# A nanobody against a Pseudomonas DUF3077 domain-containing protein

The target, a DUF3077 domain-containing protein from Pseudomonas: MKKLVPDPPHIASYLTISPTLTREEAMASAVEVATAISDVLDVYFKTEPGAYRDRLFTASDYLGQLACALLEHKPGAQP

The starting nanobody, numbered sequentially rather than by an antibody scheme: DVQLVESGGGLVQPGGSLRLSCAASESIMRSPLMAWYRQGPGEQRELVAVIIGPARTNYADSVKGRFTISRDNAKNMVYLLMSNLRPEDTAVYYCNRLNKEPWGQGTQVTVSS

Co-folded model of the target and the binder:
């Protein structure tokens, strides 16, 4: 099945959430990331097909991976 | 192994309504982003609606006000409620995470007088 854009690299390949981040801080950050995703998607939907729109989709994917990592974060966990 | 199953499509008249359902695996439903896409005849798959977390949503301008995406994490279900359907909404509809394998087989929606 052909994807809209190529998959970005899996974020866990080169980034981890700080083990000192609390669960409360991680949840608050996830909310901020979700807001950012929504804003990027608003622009995506108003943009003509092309490379710029593809990069907005990729940015949403990266932010989604970050949101997932934040929501699954367990304080003190090693990578 | 089947991880995404779309259903609820069919033939409707313009102005009609349909509710699409997507049964997804537990691992797919852990994603904070779930989306509906559609692919019309001879067209590329296009993003239609996204749900972010429990209730935050974004829509393509062509469907805003007519389509509603929702999810039920306890049942591992994603829904697309479609109202005031138009012939241009004719497509195979797919649900997924954002741009990830695997894809389901989709469900056909046909809007015709």
């Amino acid at each position: 099945m052909k994807k809209l854009v190529p998959d970005p690299p899996h974020i866990a390949s080169y980034l981890t959430i700080s083990p000192t981040l609390t669960r409360e801080e991680a949840m608050a950050s996830a909310v901020e990331v979700a807001t950012a995703i929504s804003d990027v998607l608003d622009v995506y939907f108003k943009t003509e097909p092309g490379a710029y729109r593809d990069r907005l989709f990729t940015a949403s994917d990266y932010l989604g991976q970050l949101a997932c990592a934040l929501l699954e974060h367990k304080p003190g966990a090693q990578p | 192994d089947v991880q995404l199953v779309e259903s609820g499509g069919g033939l409707v008249q313009p102005g009609g309504s349909l509710r699409l359902s997507c049964a997804a695996s537990e691992s797919i439903m852990r994603s904070p982003l779930m989306a509906w896409y559609r692919q019309g005849p001879g067209e590329q798959r296009e993003l239609v609606a996204v749900i972010i977390g429990p209730a935050r949503t974004n829509y393509a301008d062509s469907v805003k006000g007519r389509f509603t995406i929702s999810r039920d994490n306890a049942k591992n279900m994603v829904y697309l409620l479609m109202s005031n359907l138009r012939p241009e909404d004719t497509a195979v509809y797919y649900c997924n995470r954002l741009n990830k394998e695997p894809w389901g087989q989709g469900t056909q929606v046909t809007v015709s007088s």

All structures and binding outcomes here are computational predictions, and none has been measured experimentally.

1. L33F/Y59F makes a much poorer predicted binder than the starting design. The nanobody's Leu33, in CDR1, sits against target Ile37 and Gly64, while Tyr59, in CDR2, only grazes target Phe45. The variant cannot be placed reliably on the target. A ring may be too bulky where Leu33 sits, but the two edits cannot be judged separately here.

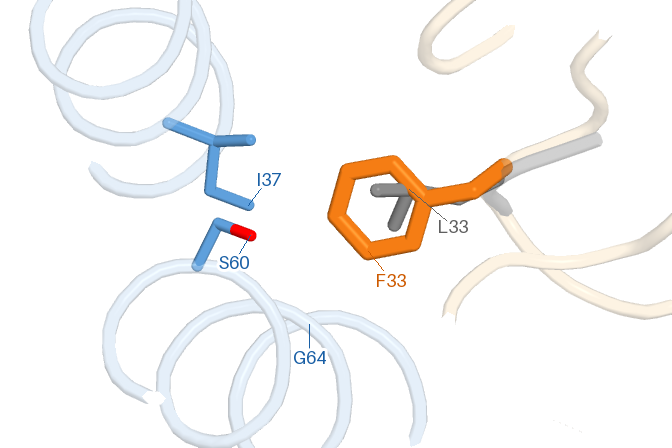
The L33F edit near target Ile37, Ser60 and Gly64, with the old side chain in gray, the new one in orange and target residues in blue. These views use one predicted model apiece and draw its polar contacts as dashes; the description keeps to bonds found in a majority of the models.

2. With N99D, predicted binding is much weaker. Asn99, in CDR3, hydrogen bonds to target Asp7 and the Val5 backbone, uses its own backbone to bond to Lys3, and touches Phe57. No dependable complex emerges for the variant. In this arrangement, an aspartate might bring its negative charge too close to target Asp7.

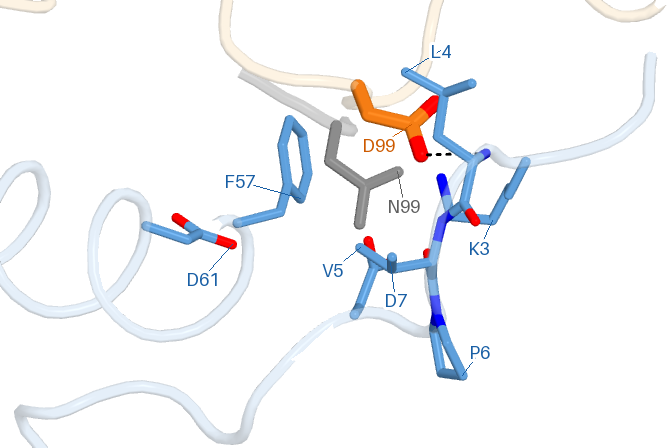
The N99D edit with target Lys3 through Asp7, Phe57 and Asp61.

3. Y59Q/N99P is also a much poorer predicted binder, with an uncertain position on the target. Proline has neither a backbone NH nor a polar side chain, so it could hardly reproduce the hydrogen bonds of Asn99. That seems a likelier cause than changing the peripheral Tyr59, although the pair does not prove it.

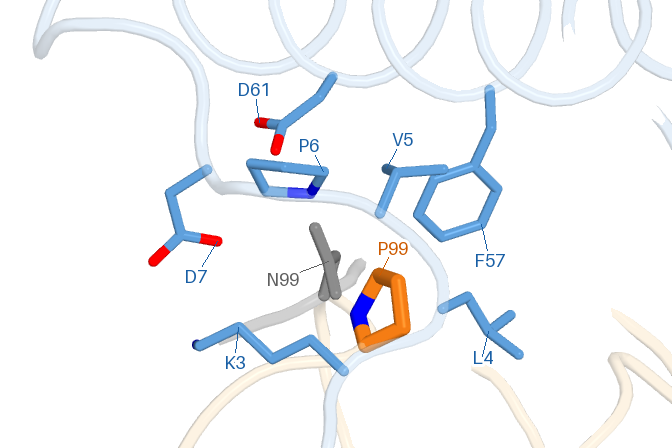
The N99P edit, laid onto the earlier design's pose, with target Lys3 through Asp7, Phe57 and Asp61.

4. L98F gives stronger predicted binding and becomes the current lead. Leu98, in CDR3, rests against target Phe57 and Ser60. Phenylalanine keeps both contacts and also reaches Leu41 and Asp61. The larger ring appears to fill space that leucine leaves open, joining the hydrophobic side chains of target Leu41 and Phe57.

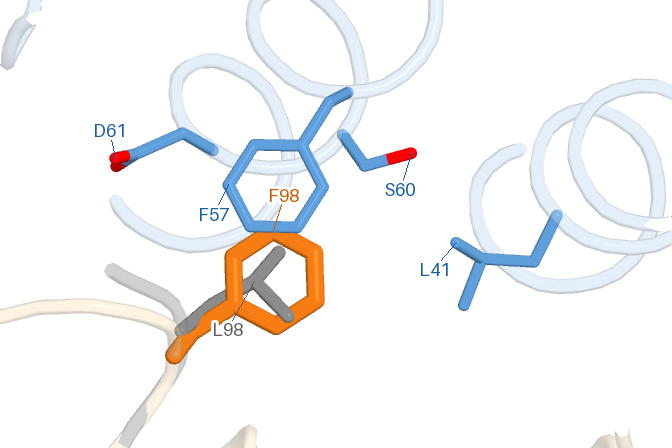
The L98F edit with target Leu41, Phe57, Ser60 and Asp61.

5. Predicted binding falls far below that of the current lead with P32D. Pro32, in CDR1, lies against target Ala67, Cys68 and Leu71, and aspartate retains only the Leu71 contact. The nanobody's Glu101 picks up a contact with target Lys3, which does not make up the loss. A carboxylate is probably costly to bury against this largely nonpolar stretch of helix.

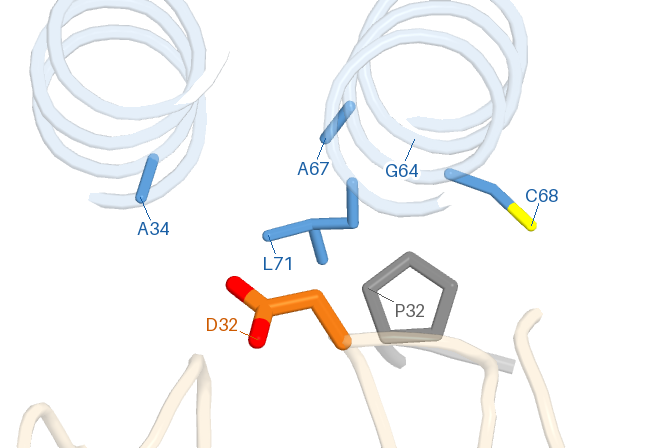
The P32D edit with target Ala34, Gly64, Ala67, Cys68 and Leu71.

6. I52L yields a much poorer predicted binder. Ile52, in CDR2, fits against Ala34, Ile37 and Ser38 on a target helix, and with leucine the binding mode becomes uncertain. The two side chains have the same size and similar hydrophobicity, so shape may matter: isoleucine branches next to the backbone, leucine one carbon farther out.

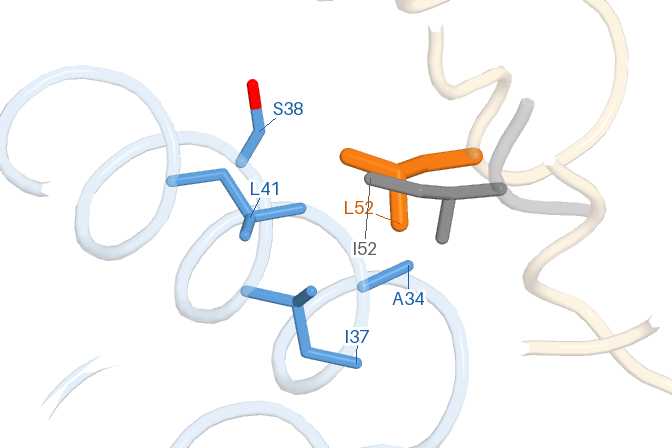
The I52L edit with target Ala34, Ile37, Ser38 and Leu41.

7. F98V weakens predicted binding sharply and leaves no trustworthy complex to inspect. Valine is probably too short to span target Leu41, Phe57, Ser60 and Asp61 as Phe98 does. Taken with the earlier leucine, it suggests that position 98 rewards reach and bulk as well as hydrophobicity.

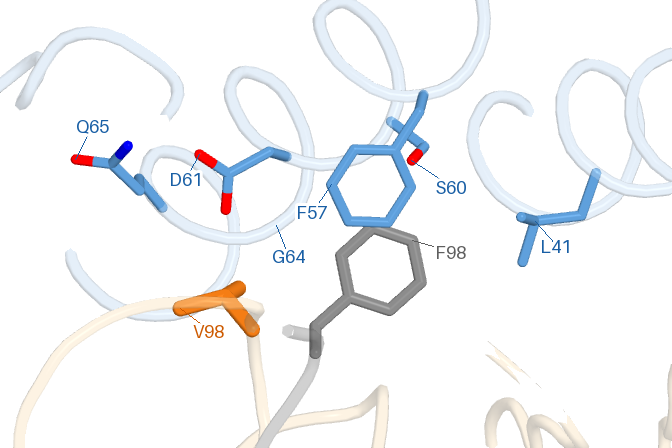
The F98V edit with target Leu41, Phe57, Ser60, Asp61, Gly64 and Gln65.

8. The L33Y variant is a much poorer predicted binder. In the current lead Leu33 contacts target Ile37, whereas the tyrosine version has no well-defined placement. This time the edit stands alone, which supports the suspicion from variant 1 that an aromatic ring fits badly at position 33.

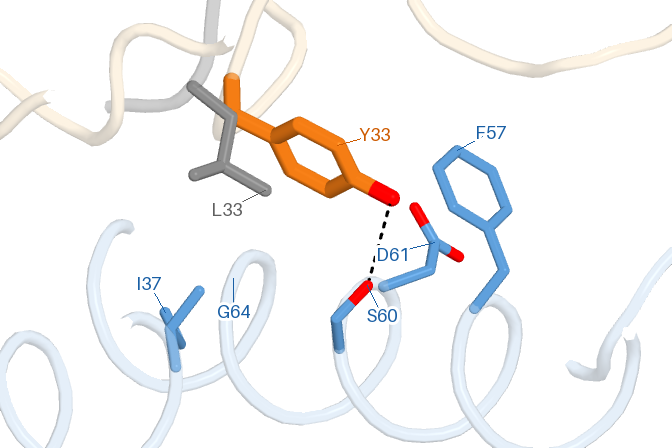
The L33Y edit with target Ile37, Phe57, Ser60, Asp61 and Gly64.

9. N99D, now made alongside Phe98, is a better predicted binder and takes over as the current lead. Before the edit, Asn99 touches target Lys3 and Phe57 and hydrogen bonds to the Val5 backbone. Asp99 keeps the Phe57 and Val5 interactions and adds a salt bridge to Lys3, plus a bond from its own backbone to that residue. Only Phe98 distinguishes this from variant 2. With Phe98 present, Asn99 no longer bonds to target Asp7, so the site may have shifted enough to accept a negative charge.

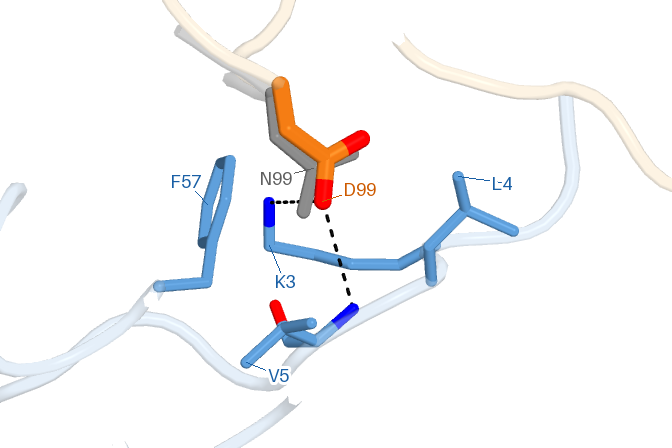
The N99D edit with target Lys3, Leu4, Val5 and Phe57.

10. With I52R, predicted binding is much weaker, and the nanobody cannot be positioned with confidence. Arginine puts a long, charged side chain where Ile52 meets target Ala34, Ile37 and Ser38, none of which offers a countercharge. Since leucine also fares badly, the site seems to select for isoleucine's particular shape.

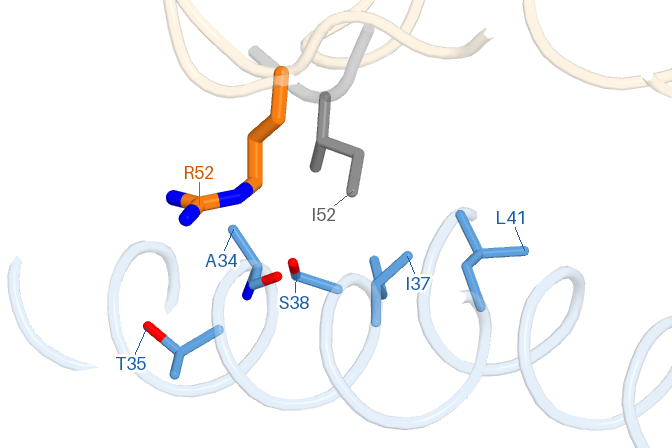
The I52R edit with target Ala34, Thr35, Ile37, Ser38 and Leu41.

11. D99P produces a much poorer predicted binder, again without a reliable complex. Proline removes the group that pairs with target Lys3 and bonds to the Val5 backbone. It also loses the backbone NH and restricts the conformation of CDR3, either of which could disturb the fit. This edit alone would be enough to account for an outcome like that of variant 3.

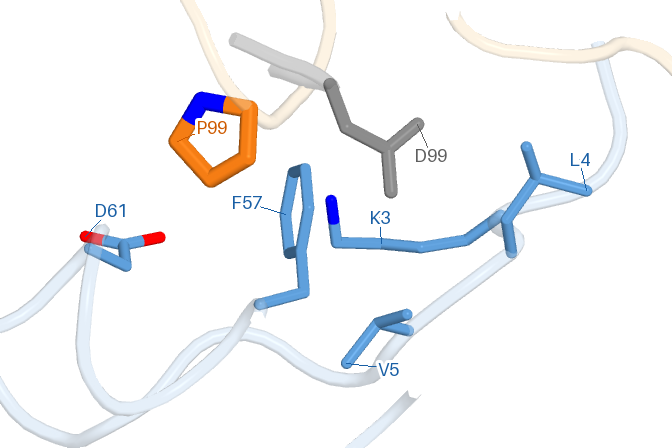
The D99P edit, laid onto the earlier design's pose, with target Lys3, Leu4, Val5, Phe57 and Asp61.

12. Predicted binding is far weaker with D99E, and the variant's placement is doubtful. Glutamate preserves the charge of Asp99 but carries it one methylene farther out. Negative charge is therefore not sufficient, and the space by target Lys3, Val5 and Phe57 may accommodate only a short side chain.

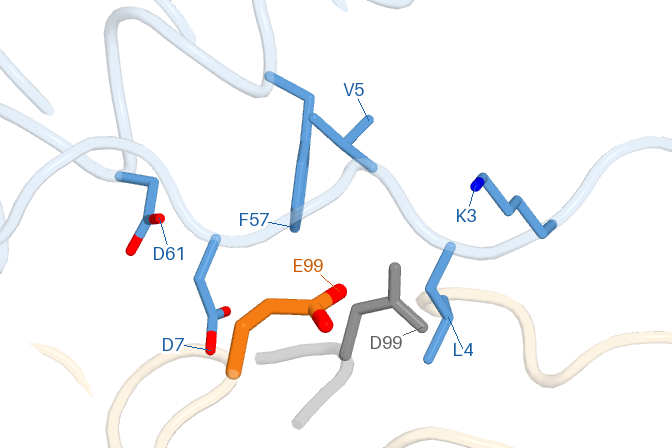
The D99E edit with target Lys3, Leu4, Val5, Asp7, Phe57 and Asp61.

13. R56D/N58D is a much poorer predicted binder. In CDR2, Arg56 hydrogen bonds to target Thr35 and leans on Ser38. Asn58 bonds to Asp42 and to both the side chain and backbone of Ser38, while touching Leu41 and Phe45. The variant has no convincing binding mode. Asp56 may be too short to reach Thr35, and Asp58 would lose a hydrogen-bond donor and face the like charge of Asp42, but neither edit is tested alone.

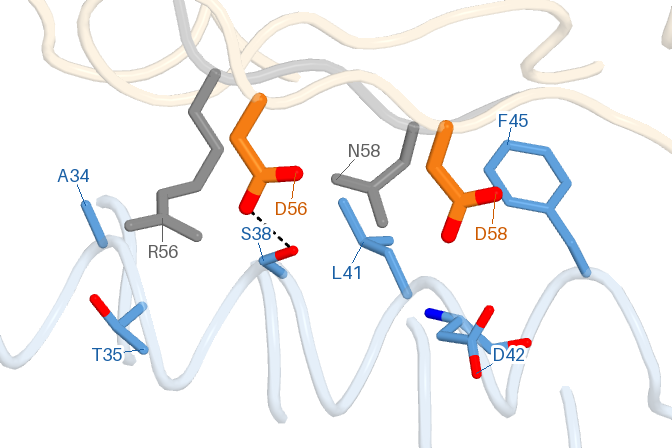
The R56D and N58D edits with target Ala34, Thr35, Ser38, Leu41, Asp42 and Phe45.

14. P32F/Y59M strengthens predicted binding, and both edits pass into the current lead. Pro32 at this stage touches only target Cys68. Phe32 instead spreads across Ala34, Ile37, Gly64, Ala67 and Leu71, where the small alanine and glycine residues plausibly leave room for a ring. The nanobody's Ile52 also gains a contact with target Leu41. Met59, like the tyrosine before it, merely brushes Phe45. The contacts point to Phe32, though this variant alone cannot assign the credit.

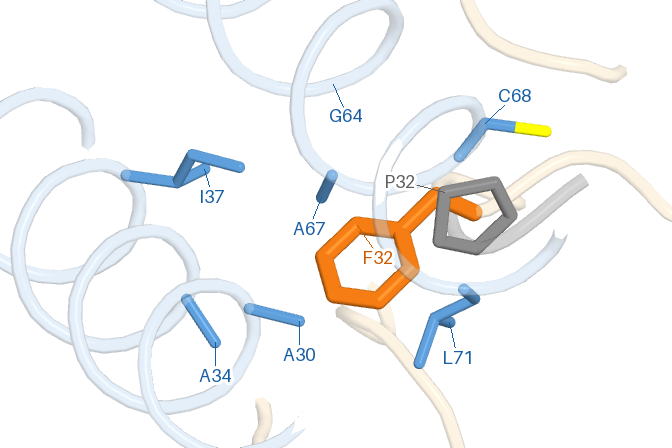
The P32F edit with target Ala30, Ala34, Ile37, Gly64, Ala67, Cys68 and Leu71.

15. L33R/D99L makes predicted binding much weaker. Arg33 keeps the contact with target Ile37 and forms a salt bridge with Asp61, but loses Gly64. Leu99 touches target Val5 and Phe57, giving up the interactions of Asp99 with Lys3 and its hydrogen bonds to the Leu4 and Val5 backbone. Elsewhere, the nanobody's Arg45 loses its bond to the target Lys2 backbone, and Phe98 loses target Ser60. Either edit could be responsible, and the new salt bridge does not rescue the pair.

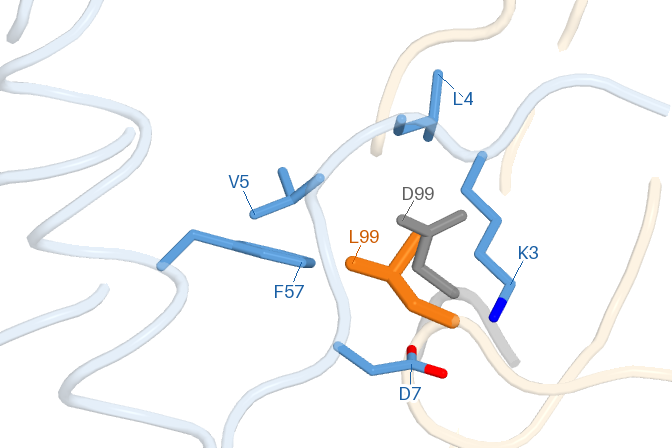
The D99L edit with target Lys3, Leu4, Val5, Asp7 and Phe57.

16. M59Y leaves predicted binding about the same, so the current lead keeps Met59. Both side chains make only glancing contact with target Phe45. Because this restores the original tyrosine while retaining Phe32, it identifies P32F as the source of the gain in variant 14.

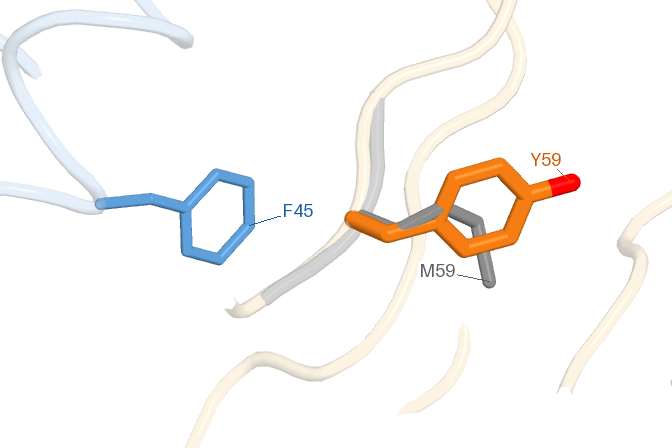
The M59Y edit beside target Phe45.

17. D99S is about as good a predicted binder as the current lead, which retains Asp99. Serine gives up the salt bridge and hydrogen bonds to the target's N-terminal segment and scarcely reaches Phe57. The nanobody's Arg45 loses target Met1 and Lys2, its Tyr37 trades target Leu4 for Phe57, and its Leu33 gains target Ser60. These new contacts may compensate, but they do not clearly explain the tie. The Lys3 salt bridge is evidently dispensable, and a small side chain may matter more than charge.

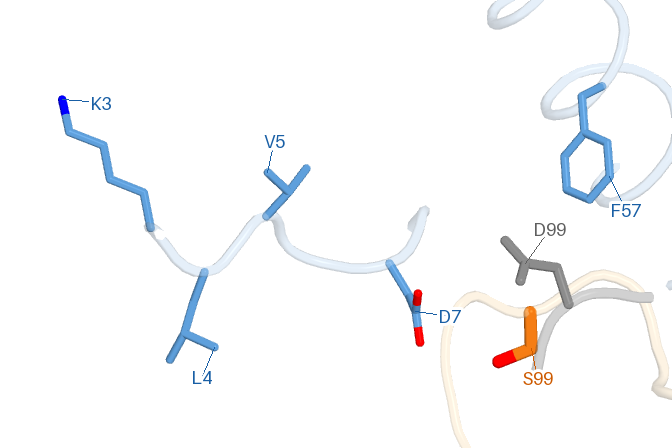
The D99S edit with target Lys3, Leu4, Val5, Asp7 and Phe57.

The best design overall is variant 14, which carries P32F/Y59M/L98F/N99D. It is a much better predicted binder than the starting nanobody, and its interface is modelled with confidence.

Its sequence: DVQLVESGGGLVQPGGSLRLSCAASESIMRSFLMAWYRQGPGEQRELVAVIIGPARTNMADSVKGRFTISRDNAKNMVYLLMSNLRPEDTAVYYCNRFDKEPWGQGTQVTVSS

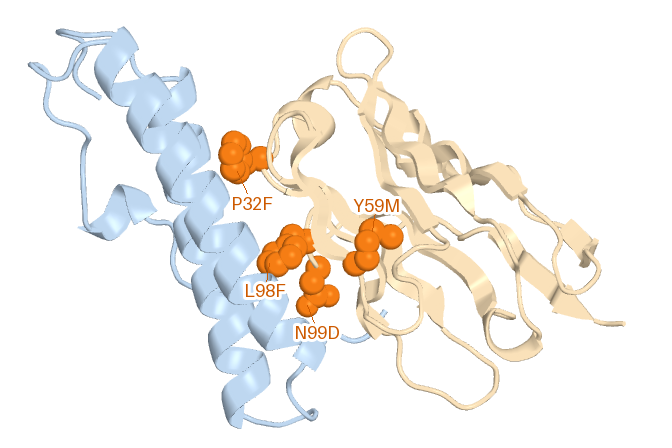
The final complex, with the target in pale blue, the nanobody in pale orange and side chains that differ from the start as orange spheres.

The predictions favor a binder that covers the target's hydrophobic helical surface with closely fitted side chains. Phenylalanine suits nanobody position 32, against target Ala34, Ile37, Gly64, Ala67 and Leu71, and position 98, against Leu41 and Phe57. Around target Ile37, the preference is for the aliphatic Leu33 and Ile52. The nanobody's Leu47, Val50 and Ala60 extend this cover over target Leu41, Tyr44, Phe45 and Phe57, although they were never varied.

Polar contacts border that surface. Arg56 and Asn58 supply hydrogen bonds to target Thr35, Ser38 and Asp42, and the nanobody's unedited Lys100 pairs with target Asp7 and Asp61. Position 99, beside the target's N-terminal segment, does best with a short polar side chain: aspartate when Phe98 is present, or serine about equally in the final background. Position 59 contributes little and accepts methionine or tyrosine.

The predictions argue against aspartate at 32, an aromatic ring at 33, leucine or arginine at 52, aspartates at both 56 and 58, a small side chain such as valine at 98, and proline or glutamate at 99. They also favor judging each edit together with its neighbors, since Asp99 weakens predicted binding beside Leu98 and strengthens it beside Phe98.